Antibody Fv variants against a Lar family restriction alleviation protein

The starting design is an antibody Fv modelled against a bacterial restriction alleviation protein of the Lar family, which it meets with all three VH CDRs and with CDR-L1 and CDR-L3. All structures and binding effects here are inferred by computation, not observed in experiments.

Target: MAEDKKHNCHVCGLYSEDLPWGKDGQSPTYIICDCCGVEFGNEDYTVESTKKYREEWIKKGAPWFISKAKPLNWSLERQLMNIPNKFK

Starting design: VH: EVQLVQSGAEVKKPGSSVKVSCKASGGSFSYDFYSWVRQAPGQGLEWMGGIHPIKSTINYAQKFQGRVTITADESTSTAYMELSSLRSEDTAVYYCARLQQDEKKRRMQEASWGQGTLVTVSS VL: NFMLTQPHSVSESPGKTVTISCTRSSGSIGSRFVYWYQQRPGSAPTTVIYRNNQRPSGVPDRFSGSIDSSSNSASLTISGLKTEDEADYYCQSGEVTSYIYVFGGGTKLTVL

Predicted complex (target, then binder):
């Protein structure tokens, strides 16, 4: 159940049809997250760097990287629930 | 096709500051990463720092930390680099470079370069 | 916090193939993308390879990029050398977890 979150950004929990870190969780795609703007394989490379990026992103008001992709009823708190447990 | 147009050449005295501008056109300014790179006469390229306007993140090479300030103005699509406490060894051509974001793939693409700005520091 | 080392100069005859190396001093060459830039005298650099092995539009397919994990290096290969390829070539890569970048020292290519 929790291990099925391979579709979710480690920083912000955004769901992606692509697997940000591949099927094995170790093959980053280097795609930039539409929500938090993290580059999969760079700023999320470690648990520590992931948490640091998230803290800074939230401090700035959690702005969407691609603003037109933001859902109308978007909730930061609900999306953060989708972060894989290892990266919380 | 984004073009990067930089401000003109400058002659400065030691101890002063210079601020170079880089205006982007034909693209989405805020989503790209803008670097500042310098090249002293007869020397190689030296990365100074960069800014991601939409993310409001700024990175500096350790050598320039404390002397360089990089900013961006989204309303004018212009990135700026200010170098303070100028010395003769700061004489160089200063380039801005843009790493383009592909909206569809959301991946960093090729870099494009401004024309360069000669800054001469002479006593 | 790392260096990229390139040969100072390389030379080769028109029509031949040259390879320019770019060796990363610490961290894996594969952890961040490598970019290659061409600079002719008096001109701004232009991109010839991005994302390790991709060519921008307008760059001929005789330019290619590759990564070698065993030597921790990247390579720019130019086949079918032309006199117009005579230029300085720089590699660039970044630190892991950030957008801090480093250039290689540059390689002067002479086409004899």

Numbering is sequential along each chain and follows no antibody scheme. Binder residues are marked VH or VL, and unmarked residues are the target's. The VH loops gather around Phe65 and Ile66, while CDR-H3 also lies against the strand from Tyr30 to Ile32. VL mainly covers the loop containing Asn42, Glu43 and Tyr45. Each mutant is made from the baseline, the best design so far, and compared with it.

The first mutant combines VH Arg106Leu and VL Ser98Asn. The CDR-H3 arginine forms a salt bridge with Asp34, pairs backbones with Ile32 and rests on Ile32 and Ile66, while the CDR-L3 serine's backbone bonds to Asn42. Adding these mutations should make binding far weaker, so neither is kept. The mutant cannot be placed reliably on the target. Losing the charge facing Asp34 is a plausible cause, though the two effects cannot be separated.

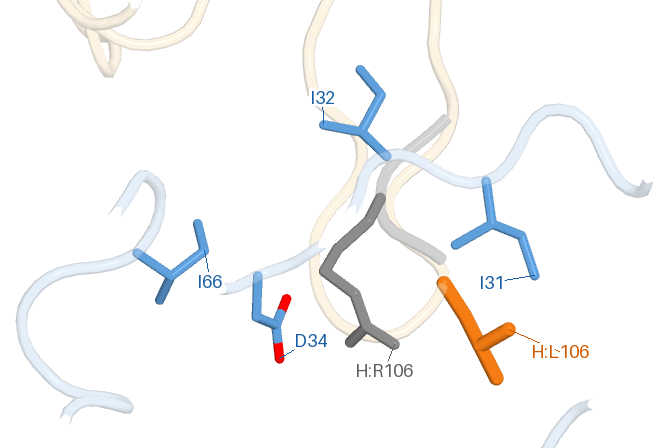
VH Arg106Leu laid onto the earlier pose near Ile31, Ile32, Asp34 and Ile66, with the old side chain gray, the new one orange and target residues blue. These views use one predicted model apiece and draw its polar contacts as dashes; the discussion ignores those that don't recur across predictions.

VL Thr97Gly removes a CDR-L3 side chain that lies against Ser49, at a position whose backbone hydrogen-bonds to Asn42. It greatly improves predicted binding and becomes the baseline. Glycine keeps the Asn42 bond and gives up Ser49, and the backbone of VL Ser31 gains a bond to Tyr30. Removing threonine may let the VL loops settle more favorably.

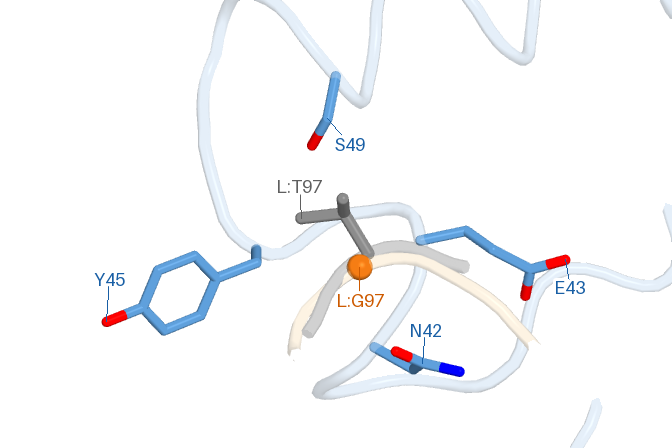
VL Thr97Gly with Asn42, Glu43, Tyr45 and Ser49.

VH Ser56Leu changes a CDR-H2 residue that now only grazes Lys60, and VL Gly97Ser adds a small side chain beside the Asn42 bond. The interface is likely far worse than the baseline's, and both are dropped. Leucine still just grazes Lys60. The new serine adds a bond to the Asn42 backbone, but VL Ser31 loses its bond to Tyr30, which may signal a less favorable seating of VL.

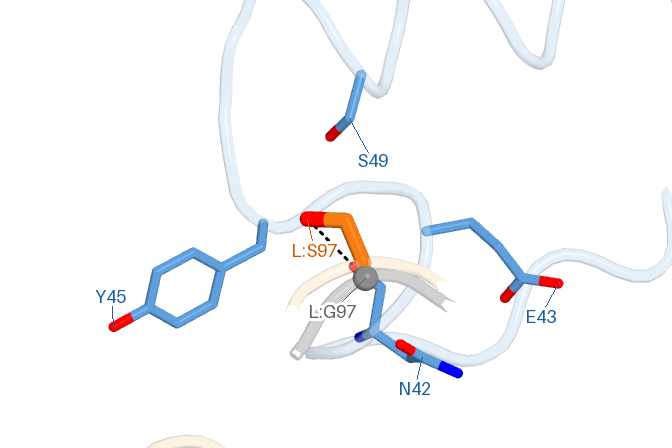
VL Gly97Ser with Asn42, Glu43, Tyr45 and Ser49.

VH Ser56Gly alone removes the side chain near Lys60. It should make binding about the same, so serine stays. Contact with Lys60 remains marginal, suggesting that the serine hydroxyl contributes little.

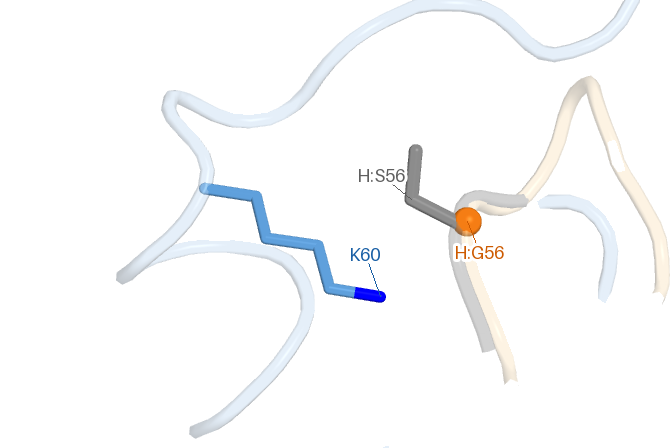
VH Ser56Gly beside Lys60.

VL Arg32Gly and VL Gly97Tyr alter two partners of Asn42: the CDR-L1 arginine that leans on it and hydrogen-bonds to it, and the glycine that bonds through its backbone. The pair greatly weakens predicted binding and is set aside. No dependable pose emerges, so the contacts cannot show whether the missing arginine or the added ring is responsible.

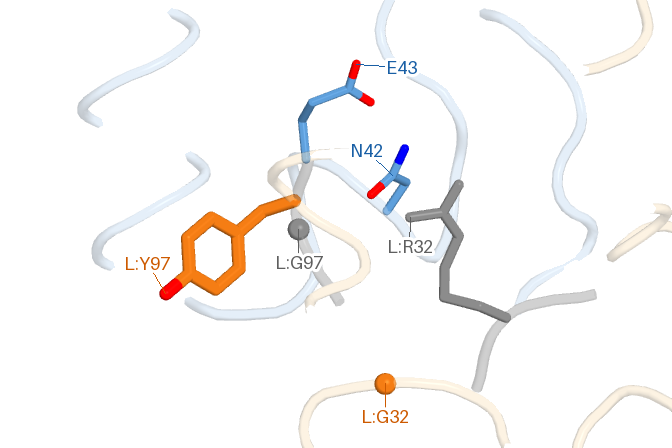
VL Gly97Tyr and VL Arg32Gly with Asn42 and Glu43.

VH Arg107Leu replaces a CDR-H3 residue resting on Ile31, while VL Gly97Thr restores threonine at the Asn42 bond. This interface is likely worse, and the baseline stands. Leucine touches Tyr30 and Ile31 and threonine regains Ser49, but the bond from VL Ser31 to Tyr30 disappears. Threonine is the likelier cause, given its earlier direct comparison with glycine.

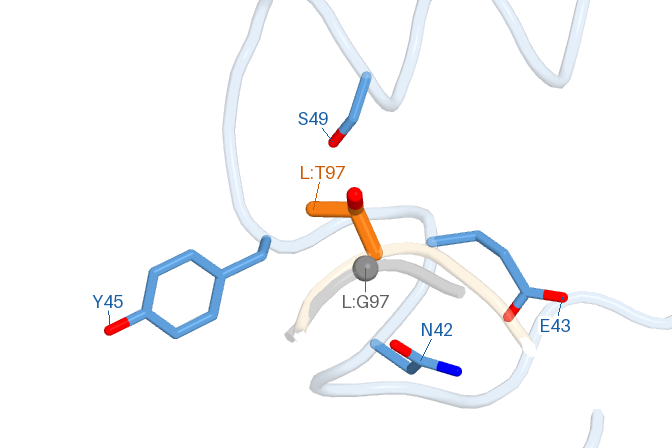
VL Gly97Thr with Asn42, Glu43, Tyr45 and Ser49.

VH Gln101Tyr comes with VL Phe33Pro. The CDR-H3 glutamine lies against Ile32 and Phe65, and the CDR-L1 phenylalanine against Tyr30. Adding both should make binding tighter, and they enter the baseline. Each new residue keeps the same partners. VH Tyr31 gains a bond to the Phe65 backbone, and VH Arg106 shifts its packing from Ile32 and Ile66 to Ile31 while adding a salt bridge to Asp18. An aromatic ring may suit the hydrophobic Ile32 and Phe65 better than an amide, although neither mutation is tested alone.

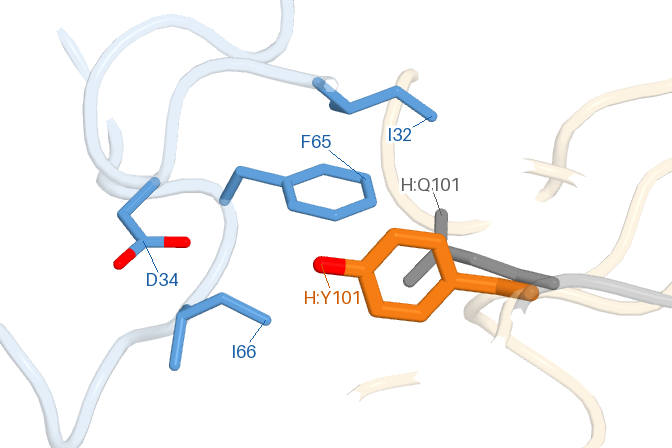
VH Gln101Tyr with Ile32, Asp34, Phe65 and Ile66.

VL Pro33Phe and VL Gly97Phe put phenyl rings at the Tyr30 contact and the Asn42 bond. Together they have essentially no effect on predicted binding and are not kept. VL Phe33 still meets Tyr30. VL Phe97 holds the backbone bond and spreads over Tyr45, Thr46 and Ser49, while VL Val96 loses Tyr45. A large residue can therefore fit here, perhaps by trading one contact for another.

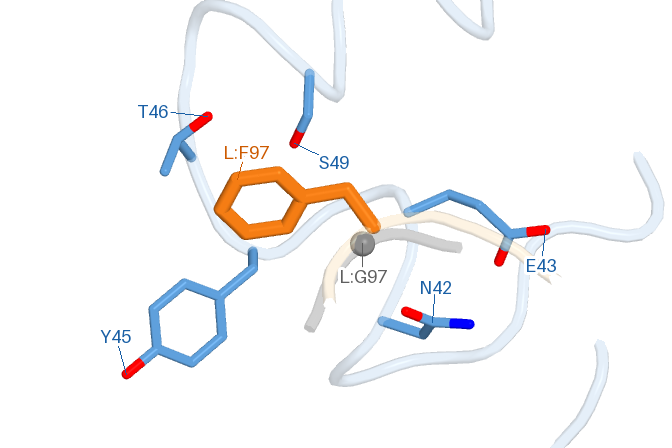
VL Gly97Phe with Asn42, Glu43, Tyr45, Thr46 and Ser49.

VH His52Phe changes a CDR-H2 residue that now scarcely reaches Phe65, and VL Pro33Phe again replaces the proline against Tyr30. The interface is likely better than the baseline's, and both carry forward. VH Phe52 sits against Phe65, and VL Phe33 keeps Tyr30. Fuller nonpolar contact with Phe65 is a reasonable explanation, but the restored VL ring may contribute.

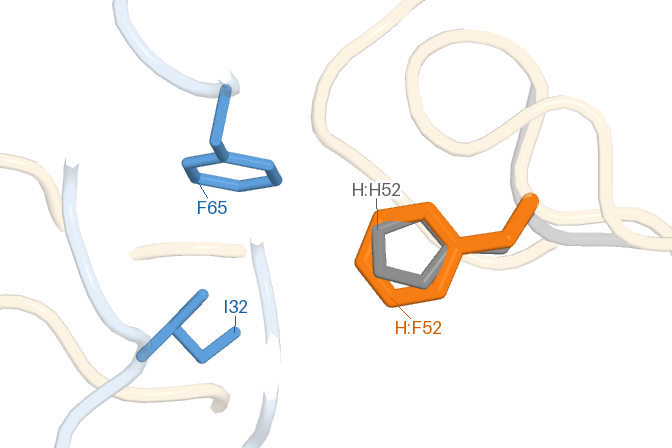
VH His52Phe with Ile32 and Phe65.

VH Arg106Trp replaces the arginine that bridges Asp18 and Asp34, rests on Ile31 and pairs backbones with Ile32. It should make binding far weaker, so arginine stays. The Fv adopts a different pose, with tryptophan against Ser49 and Lys52. A bulky neutral ring presumably cannot stand in for a positive charge between two aspartates.

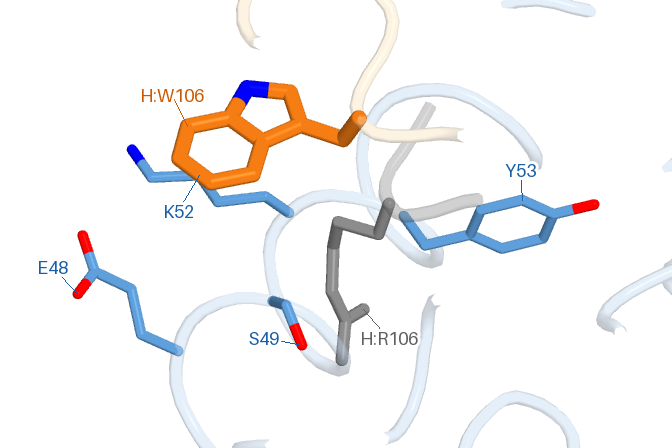
VH Arg106Trp with Glu48, Ser49, Lys52 and Tyr53, the old binder laid onto the new pose.

VH Arg106Gln changes the same arginine, alongside VL Tyr99Leu in CDR-L3, where tyrosine hydrogen-bonds to Glu39 and lies against Glu43. The pair sharply weakens predicted binding and is dropped. Glutamine retains the Ile31 and Ile32 contacts and hydrogen-bonds to Asp34, but both salt bridges are gone. Leucine loses both glutamates and merely brushes Asn42. Either loss at these acidic residues could account for the decline.

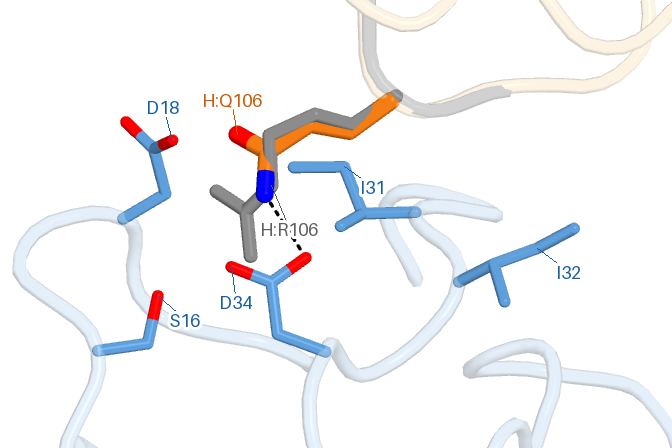
VH Arg106Gln with Ser16, Asp18, Ile31, Ile32 and Asp34.

VH Lys105Arg and VH Arg107Val flank that arginine. The lysine hardly reaches Ile31, while VH Arg107 rests on it and now bonds to the Thr29 backbone. The interface is likely about equal to the baseline's, and neither is retained. VH Arg105 stays peripheral, and valine keeps Ile31 without the Thr29 bond, which suggests that this bond is dispensable.

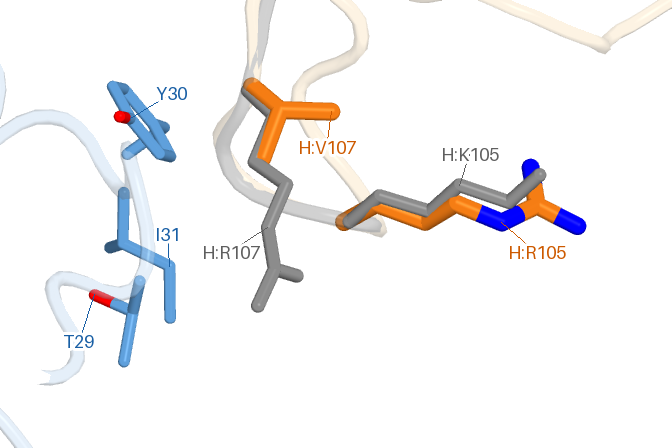
VH Arg107Val and VH Lys105Arg with Thr29, Tyr30 and Ile31.

VH Ser56Asp and VH Arg107Thr replace the serine, which now touches Lys60 and bonds to it through its backbone, and the arginine at Thr29 and Ile31. Adding them should leave binding much the same, and the baseline holds. Aspartate keeps the backbone bond and threonine keeps Ile31. Neither contact seems to need the original side chain, and no salt bridge to Lys60 appears.

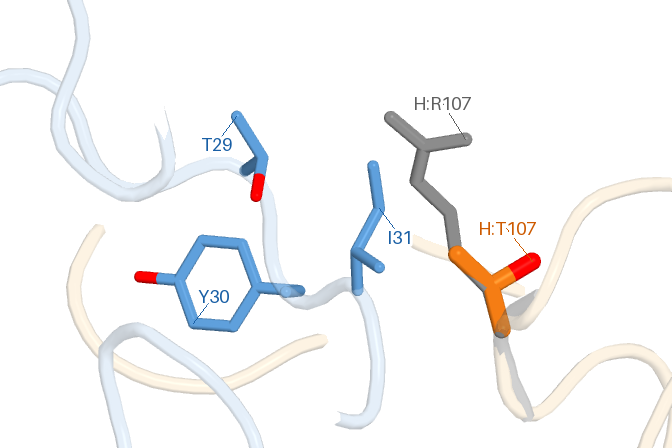
VH Arg107Thr with Thr29, Tyr30 and Ile31.

VH Tyr31Arg exchanges a CDR-H1 tyrosine that covers Phe65 and Ile66 and bonds to the Phe65 backbone. It has little effect on predicted binding, so tyrosine remains. Arginine makes the same contacts, probably because it also offers a nonpolar stretch ending in a hydrogen-bond donor.

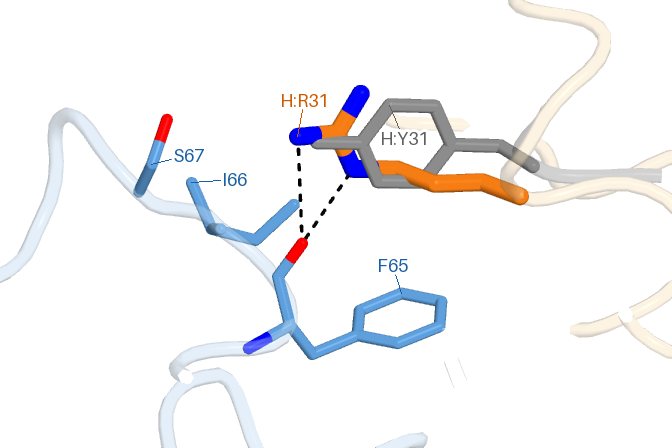
VH Tyr31Arg with Phe65, Ile66 and Ser67.

VH Lys55Asn is paired with VH Tyr101Phe. The CDR-H2 lysine forms a salt bridge with Glu43, bonds to the Gly37 backbone, lies along Tyr53 and Phe65, and bonds to Lys60 through its own backbone. The tyrosine rests on Ile32 and Phe65. The pair weakens predicted binding and is not kept. Asparagine only skims Lys60 and Phe65, whereas phenylalanine keeps its partners and adds Ile66. The bonds from VH Tyr31 to Phe65 and VH Ser56 to Lys60 also vanish. Losing lysine's reach and charge is the likelier cause, though it is not isolated.

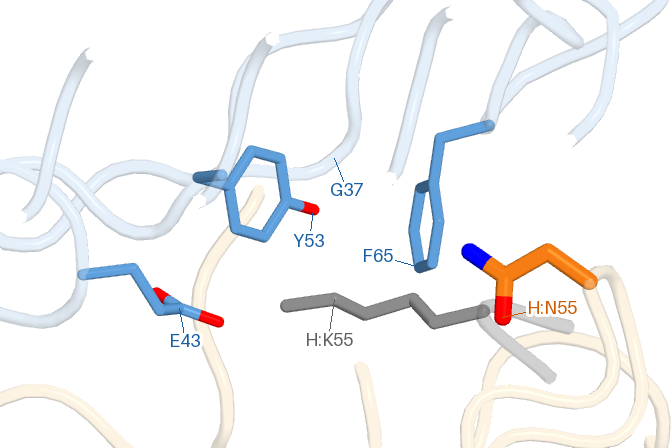
VH Lys55Asn with Gly37, Glu43, Tyr53 and Phe65.

The best design of the series differs from the start by VH His52Phe, VH Gln101Tyr and VL Thr97Gly. It is predicted to bind far better than the start, with a confidently modelled interface.

Best design: VH: EVQLVQSGAEVKKPGSSVKVSCKASGGSFSYDFYSWVRQAPGQGLEWMGGIFPIKSTINYAQKFQGRVTITADESTSTAYMELSSLRSEDTAVYYCARLQYDEKKRRMQEASWGQGTLVTVSS VL: NFMLTQPHSVSESPGKTVTISCTRSSGSIGSRFVYWYQQRPGSAPTTVIYRNNQRPSGVPDRFSGSIDSSSNSASLTISGLKTEDEADYYCQSGEVGSYIYVFGGGTKLTVL

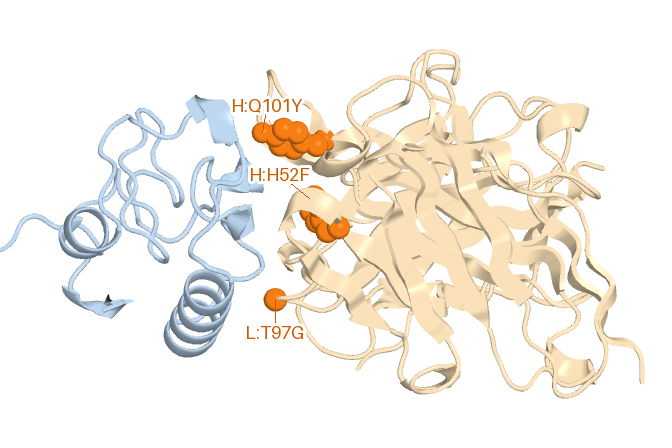
The whole final complex, with the target pale blue, the binder pale orange and side chains that differ from the start as orange spheres.

The predictions favor long, positive side chains at the target's acidic sites: arginine at VH 106 for Asp18 and Asp34 and, less certainly, lysine at VH 55 for Glu43. Around Phe65 they favor aromatic residues at VH 52 and VH 101, though both arrive in paired mutations. At the Asn42 loop, glycine at VL 97 gives the clearest single gain, and VL Arg32, Ser98 and Tyr99 appear worth preserving. There is latitude at VH 31 for arginine, at VH 56 for glycine or aspartate, and at VH 107 for valine or threonine. The predictions argue against neutral replacements for VH Arg106, shortening VH Lys55, and placing threonine or possibly serine at VL 97, even where these last two add a local contact.